The target is aminodeoxychorismate/anthranilate synthase component II from Flavobacteriales.

Target sequence: MSKLIIIDNYDSFTYNLVHYLEPYCKELLVFRNDRILHNKISNNHKILLSPGPGLPSDNEELLKVIDKYYLTNNILGVCLGFQAIGEYFGASLFNLQKVRHGIQTKLQVLNHEILFKDLPQNFLIGHYHSWIIKNLPNFFVVSAVDYENNVMAFKHKDLNIYGIQFHPESILTENGQQILKNWIKS

Starting minibinder sequence: RVTIEELRKFDTLEELLEEYPDARVVAIFDTDELPPYNIPFDPDSDEYATFILDEDDNILDVYD

Structure prediction before any mutation:
């Protein structure tokens, strides 16, 4: 069983993530991004960066968490967390002309390793974002894209760093629980 | 079934987890003071107890 830290970016649905991940965890601690007890975090923890409002630049503590732990810990970023990882490593944020809130689109899986193990190549995902990343550095593998080829998931080639732009905890996302299970058991 | 009286024998979380190696720990640090630690003793059971721990994981209180 895994040890898990969730960094809560004041997200309304963080408890859905707790609900889905708790059965796989020997230890699950949730810290708000402005109240992180670093002395309770060890190299044996996986770290989940939650969704949340705003941009990575509005959440300096989130970028500090990535800076502190990216070499030693397995990290998954979801939505805001995905964008923060992307930006930390040199990707750019780009505003969509049309906000995506509570809609489904089709995901295309390009690499099944870890996050998408044993999942279909295509399935529906739920969106709650108005920003996408561009210029992802080449030390990341693009794991999935949407119908416009926007990056929807990535993994680092050498480190255990993962990101997903969509919401695996949403009822609009097919296979969302299995994606979380694949990650926590990796 | 684990009783509250049996659980009060432990001084620290580490001692508790040595006796109950299948126990899991869940805590949410969203406020103020010491959060409750919910410790299910069996992953497939509804059986758990709530603990109050200090910063050094000393057990300050335990209840249902």
């Amino acid at each position: 069983m895994s040890k898990l830290i969730i960094i809560d970016n004041y997200d309304s649905f963080t408890y859905n993530l707790v609900h889905y991940l708790e059965p796989y965890c020997k230890e699950l601690l949730v810290f708000r991004n402005d109240r992180i007890l670093h002395n309770k975090i060890s190299n044996n923890h996986k770290i989940l960066l939650s969704p949340g409002p705003g941009l990575p630049s509005d959440n300096e503590e989130l970028l500090k968490v990535i800076d502190k732990y990216y070499l030693t810990n397995n990290i998954l970023g979801v939505c805001l967390g995905f964008q923060a990882i992307g930006e930390y490593f040199g990707a750019s944020l780009f505003n969509l002309q049309k906000v995506r809130h509570g809609i489904q689109t089709k995901l295309q899986v390009l690499n099944h390793e870890i996050l998408f193990k044993d999942l279909p190549q295509n399935f529906l995902i739920g969106h709650y974002h108005s920003w996408i990343i561009k210029n992802l550095p080449n030390f990341f593998v693009v794991s999935a894209v949407d119908y416009e080829n926007n990056v929807m998931a990535f993994k680092h080639k050498d480190l255990n760093i993962y990101g997903i732009q969509f919401h695996p905890e949403s009822i609009l996302t097919e296979n969302g629980q299995q994606i979380l299970k694949n990650w926590i058991k990796s | 079934r684990v009783t509250i009286e049996e659980l009060r024998k432990f001084d620290t979380l580490e001692e508790l987890l040595e006796e109950y190696p299948d126990a899991r720990v869940v805590a949410i640090f969203d406020t103020d003071e010491l959060p409750p630690y919910n410790i299910p003793f069996d992953p497939d059971s509804d059986e758990y107890a709530t603990f109050i721990l200090d910063e050094d994981d000393n057990i300050l209180d335990v209840y249902d």

All structures here are computed, and it is calculation, not experiment, that says whether an edit strengthens binding, weakens it or leaves it alone.

## Step 1: Position 40

What does P40F do in the binder's second strand? The predicted effect is positive, and the edit enters the current lead. Pro40 only grazes the target's Glu22, and Phe40 has no consistent target contact in this model, so contacts do not explain the gain. Proline lacks a backbone NH and fits poorly in many strands, so replacing it may help the binder's own fold.

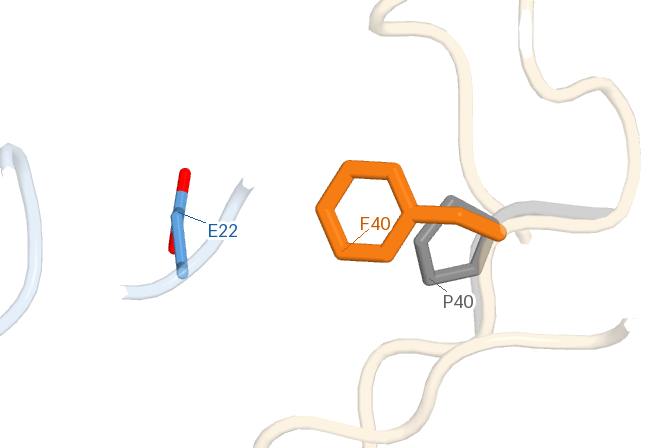
P40F beside the target's Glu22, with the old side chain gray, the new one orange and target residues blue. Dashes in these pictures mark polar contacts in a single prediction; a bond that most other predictions lack is treated as absent in the text.

## Step 2: Positions 27, 28 and 31

How do A27G, I28F and T31W fare together? The variant underperforms in silico and is set aside.

In the binder's first strand, Gly27 keeps the backbone hydrogen bonds that Ala27 makes with the target's Leu28 and Val30. Phe28, like Ile28, rests against the target's Tyr15 and Val30, and it also reaches Val18. In the following loop, Trp31 turns a faint contact with the target's Arg35 into a backbone hydrogen bond. These added contacts do not account for a loss. Flexible glycine may loosen the strand, but no edit can be singled out.

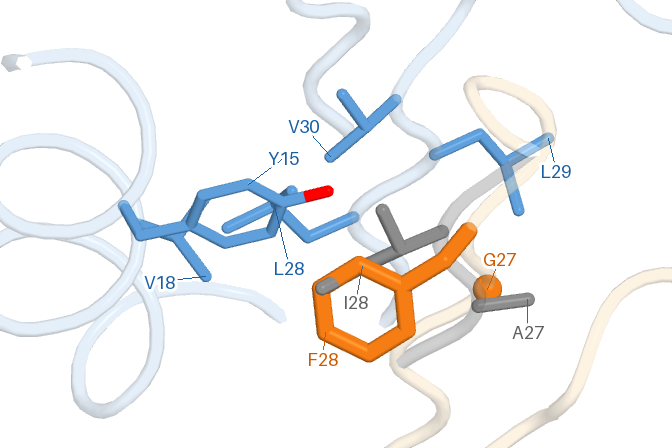
A27G and I28F with the target's Tyr15, Val18, Leu28, Leu29 and Val30.

## Step 3: Positions 22 to 24

What follows from D22Y, A23V and R24Q, where a binder loop enters the first strand? Predicted binding is greatly reduced, and the current lead stays.

Tyr22 gives up Asp22's slight contact with the target's Lys26, and Val23 loses Ala23's backbone hydrogen bond to that lysine. Arg24 lies against the target's Met1, Cys25 and Lys26 and donates a hydrogen bond to the backbone of Glu22. The shorter, neutral Gln24 bonds to the backbones of Glu22 and Cys25 but loses the packing. Any of these losses could contribute.

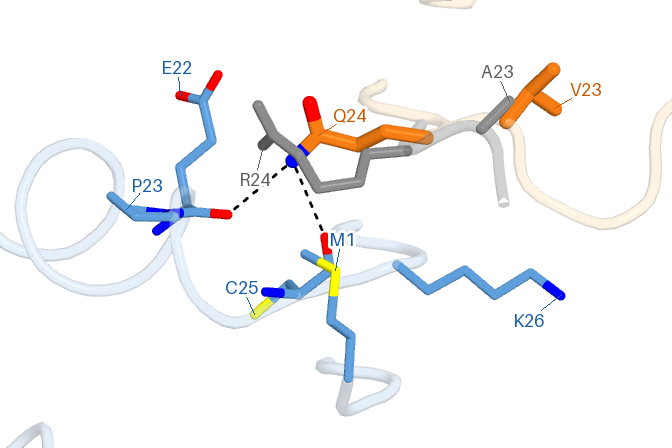
R24Q and A23V with the target's Met1, Glu22, Pro23, Cys25 and Lys26.

## Step 4: Position 24

What happens with R24M alone? It is predicted to diminish binding sharply and is not kept.

Met24 leans on the target's Glu22 and Lys26, but it loses Arg24's contacts with Met1 and Cys25 and cannot hydrogen-bond to the Glu22 backbone as arginine does. New contacts from the binder's Phe29 and Asp30 to the target's Arg32 do not compensate. A long, greasy side chain seems insufficient here: arginine's charged tip probably suits the carbonyl and carboxylate of the target's Glu22.

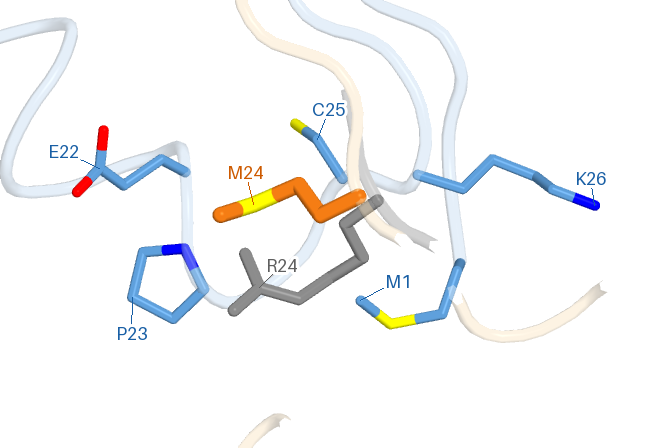
R24M with the target's Met1, Glu22, Pro23, Cys25 and Lys26.

## Step 5: Position 32

How does the loop edit D32A affect the design? Predicted binding is essentially unchanged, so the current lead retains Asp32. The aspartate forms a salt bridge with the target's Arg35, which Ala32 only brushes. The pair apparently contributes little, perhaps because water competes for charges on flexible loops.

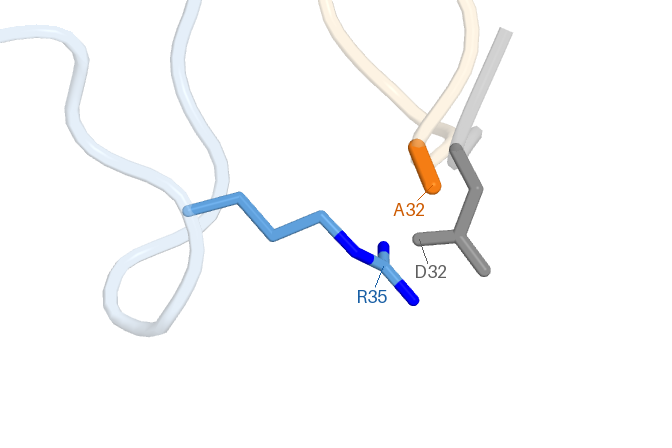
D32A beside the target's Arg35.

## Step 6: Position 57

What comes of D57E, in another binder loop? It outperforms the current lead in silico and is carried forward. Both Asp57 and Glu57 form a salt bridge with Lys40, on a target helix. Glutamate is one methylene longer and may meet the lysine with less strain, although the contacts themselves show no difference.

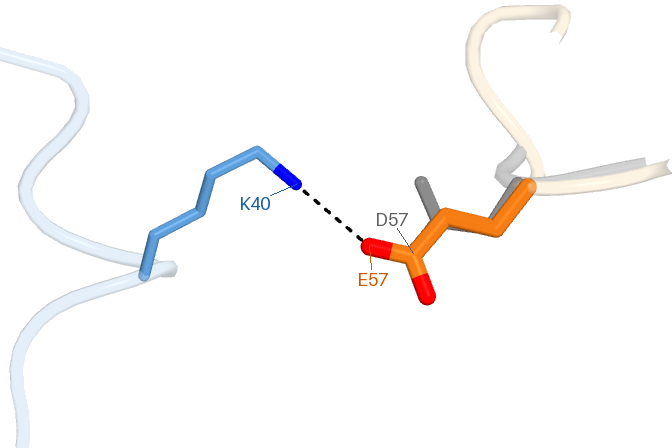
D57E beside the target's Lys40.

## Step 7: Position 25

What is the effect of V25L in the binder's first strand? The predicted effect is neutral, and Val25 stays. Both residues form backbone hydrogen bonds with the target's Lys26 and Leu28, and Leu25 adds a side-chain contact with Glu27. This position seems to work mainly through strand pairing, which either side chain allows.

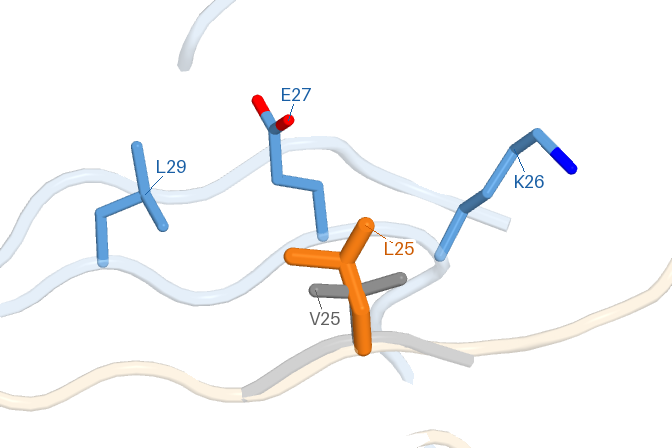
V25L with the target's Lys26, Glu27 and Leu29.

## Step 8: Position 37

How does the design respond to Y37D in its second strand? The predicted effect is strongly negative, and the edit is dropped.

Tyr37 has only a glancing contact with the target's Lys40. An aspartate might seem a natural partner for that lysine, but the variant cannot be placed on the target with confidence, so its contacts are unknown. The aromatic ring may support the binder's structure in a way that a small, charged residue with poor strand propensity cannot.

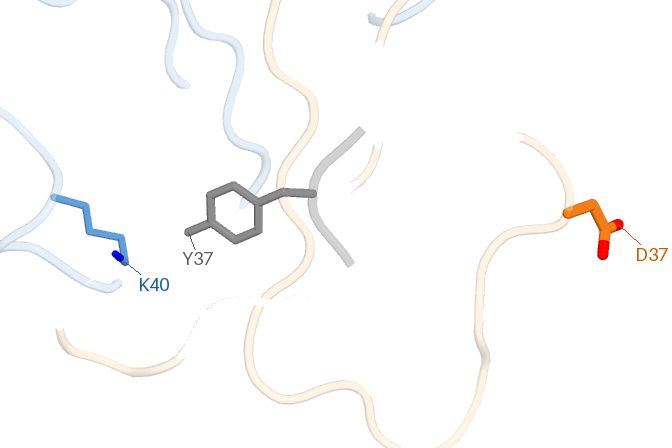
Y37D near the target's Lys40, with the variant overlaid on the earlier design's pose.

## Step 9: Position 30

What does D30E do just past the binder's first strand? Predicted binding stays about level, and the edit is not adopted. Asp30 skims the target's Arg32, whereas the longer Glu30 reaches Tyr15 and forms a hydrogen bond. That bond may only repay the cost of pulling a carboxylate away from water.

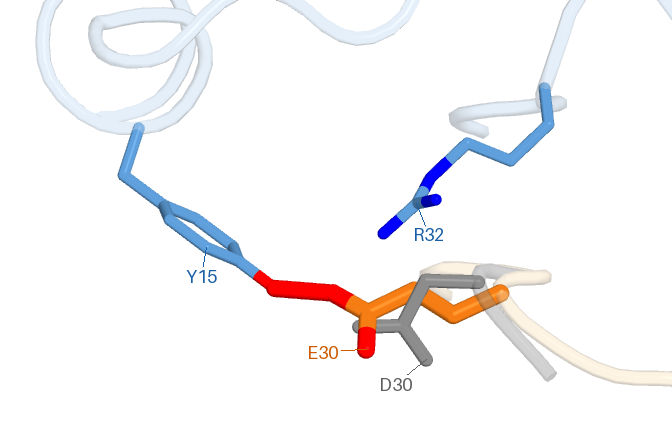
D30E with the target's Tyr15 and Arg32.

## Step 10: Position 22

What about D22I, which swaps a charged loop residue for a hydrophobic one? It performs on a par with the current lead in silico, and Asp22 remains. Both side chains make only marginal contact with the target's Met1 and Lys26. The aspartate's charge thus seems dispensable, so its removal is unlikely to explain step 3 by itself.

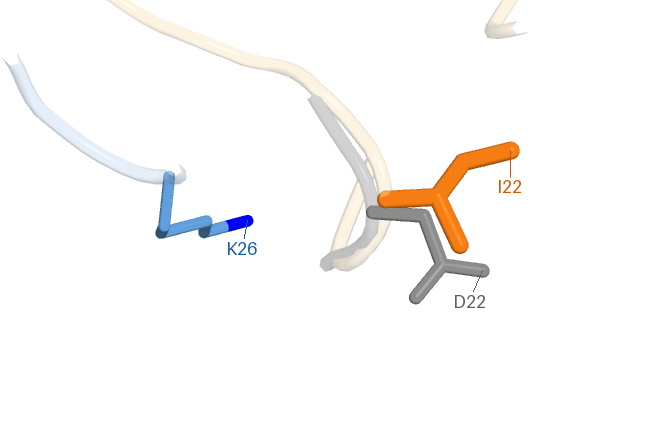
D22I beside the target's Lys26.

## Step 11: Positions 27, 29 and 30

How do A27R, F29L and D30E work in combination? Predicted binding falls steeply, and the set is discarded.

Arg27 preserves the strand pairing, adds contacts with the target's Leu29 and Phe31, and hydrogen-bonds to the Val30 backbone. Phe29, at the end of the binder's first strand, has a backbone hydrogen bond to the target's Val30 and nestles against Val30, Phe31, Leu37 and Lys40. The smaller leucine loses that bond and touches only Asp8 and Val30. Glu30 takes over the salt bridge to the target's Arg35 from the binder's Asp32, while the binder's Ile28 leaves the target's Val30.

Since D30E alone is neutral, the ring's departure from this largely hydrophobic patch is a plausible cause, but it cannot be separated from A27R.

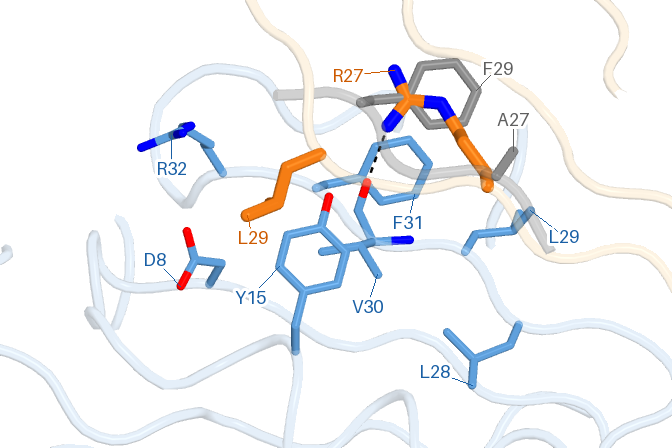
F29L and A27R with the target's Asp8, Tyr15, Leu28, Leu29, Val30, Phe31 and Arg32.

## Step 12: Position 24

What does R24M do now that the current lead carries Glu57? Once again, predicted binding is much reduced, and Arg24 stays. Met24 settles against the target's Cys25 and Lys26 but loses the contact with Met1 and the hydrogen bond to the Glu22 backbone. The same two losses occur in step 4, which supports the idea that this site needs arginine's reach and polar tip.

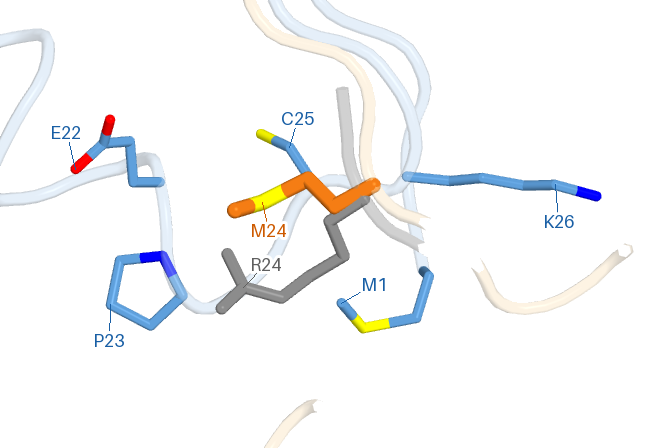
R24M with the target's Met1, Glu22, Pro23, Cys25 and Lys26.

## Step 13: Position 26

Where does V26L, in the binder's first strand, leave the design? It is predicted to make little difference to binding and is not retained. Val26 sits loosely beside the target's Val18, Glu22 and Leu28. Leu26 fits more closely against Val18 and Leu28, and the binder's Arg24 gains a salt bridge with Glu22. Either aliphatic residue seems adequate, and the closer fit brings no clear benefit.

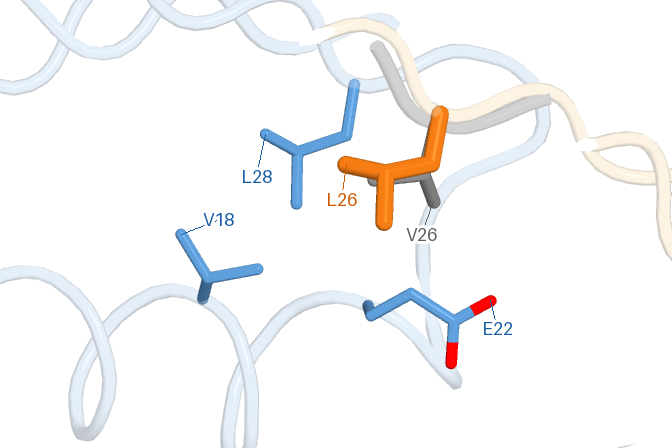
V26L with the target's Val18, Glu22 and Leu28.

## Step 14: Positions 13, 27 and 30

What results from combining L13Y, A27I and D30E? The set is predicted to boost binding, and all three edits join the current lead.

Position 13, in the binder's second helix, has no lasting target contact as leucine or tyrosine. Ile27 keeps the backbone bonds to the target's Leu28 and Val30 and adds a hydrophobic contact with Leu29. Glu30 hydrogen-bonds to the target's Tyr15 and lies against Tyr15 and Arg32, although it comes close to the like-charged Asp8.

Elsewhere, the binder's Arg24 gains a salt bridge with the target's Glu22 and a contact with Pro23, and its Val25 meets the target's Glu27. The binder's Ile28 loses the target's Val30, and Glu57 loses its salt bridge to the target's Lys40.

Isoleucine favors strands and suits a leucine neighbor, making A27I an appealing explanation, especially as D30E alone is neutral. Still, neither A27I nor L13Y is tested separately.

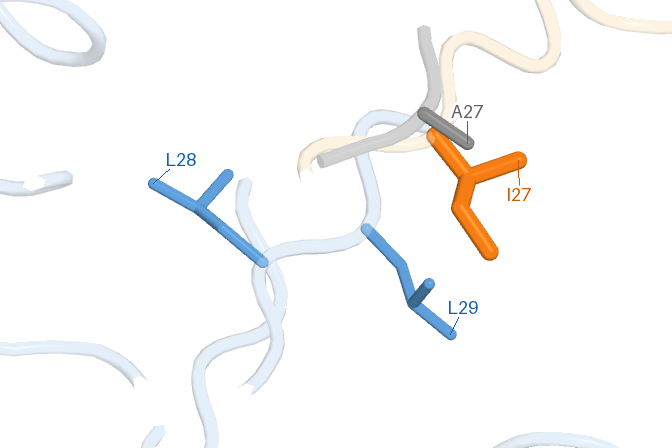
A27I with the target's Leu28 and Leu29.

## Step 15: Position 31

What does the loop edit T31G bring? Predicted binding is roughly unchanged, and Thr31 stays. Threonine scarcely meets the target's Arg35, while Gly31 forms a backbone hydrogen bond to it. The binder's Ile28 regains the target's Val30, but its Val26 and Asp46 lose contact with the target's Val18 and His19, respectively. These gains and losses may cancel.

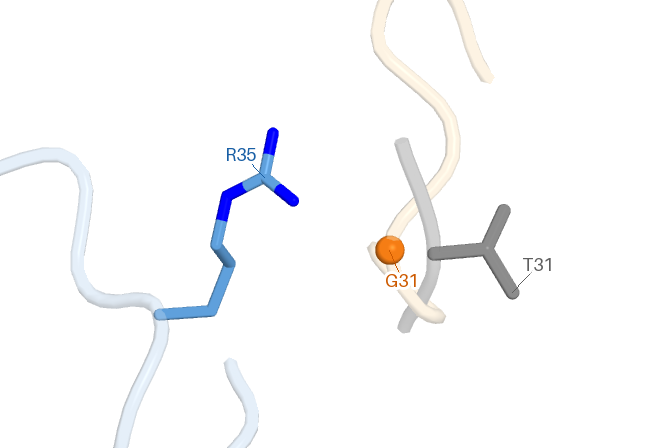
T31G beside the target's Arg35.

## What the predictions favor

The best design overall comes from step 14 and carries L13Y, A27I, D30E, P40F and D57E. Its interface is modelled with confidence, and its predicted binding is greatly improved over the start.

Final sequence: RVTIEELRKFDTYEELLEEYPDARVVIIFETDELPPYNIFFDPDSDEYATFILDEDENILDVYD

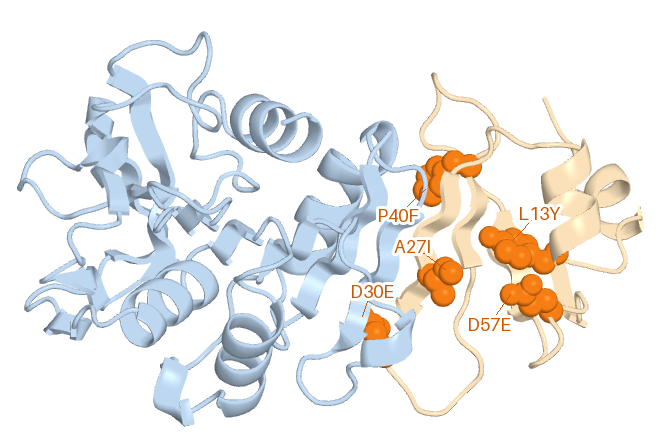
The final complex, with the target pale blue, the binder pale orange and side chains that differ from the start as orange spheres.

The predictions favor a binder strand that pairs with the target's backbone at Lys26, Leu28 and Val30, through binder positions 25, 27 and 29. At one end, they favor Arg24, whose long chain lies by the target's Met1, Pro23 and Cys25 while its tip engages Glu22. At the other, they favor Phe29 against the target's Leu29, Phe31, Leu37 and Lys40, although that evidence comes from a combined change. Between them, aliphatic side chains fit: valine or leucine at 25 and 26, and isoleucine at 27 and 28, facing the target's Leu29 and Tyr15, respectively.

Beyond that strand, the predictions favor Tyr37 and Phe40, possibly for the binder's own structure, though Phe40 also touches the target's Glu22 in the final model. Glutamate is preferred to aspartate at 57, even though its salt bridge does not persist. Binder loop positions 22, 30, 31 and 32 tolerate the single edits tried, and an extra polar contact at 30 or 31 brings no clear gain by itself.

The clearest things to avoid are methionine at 24 and aspartate at 37. Glutamine at 24, glycine or arginine at 27, and leucine at 29 also call for caution, since each appears only in a combination that reduces predicted binding.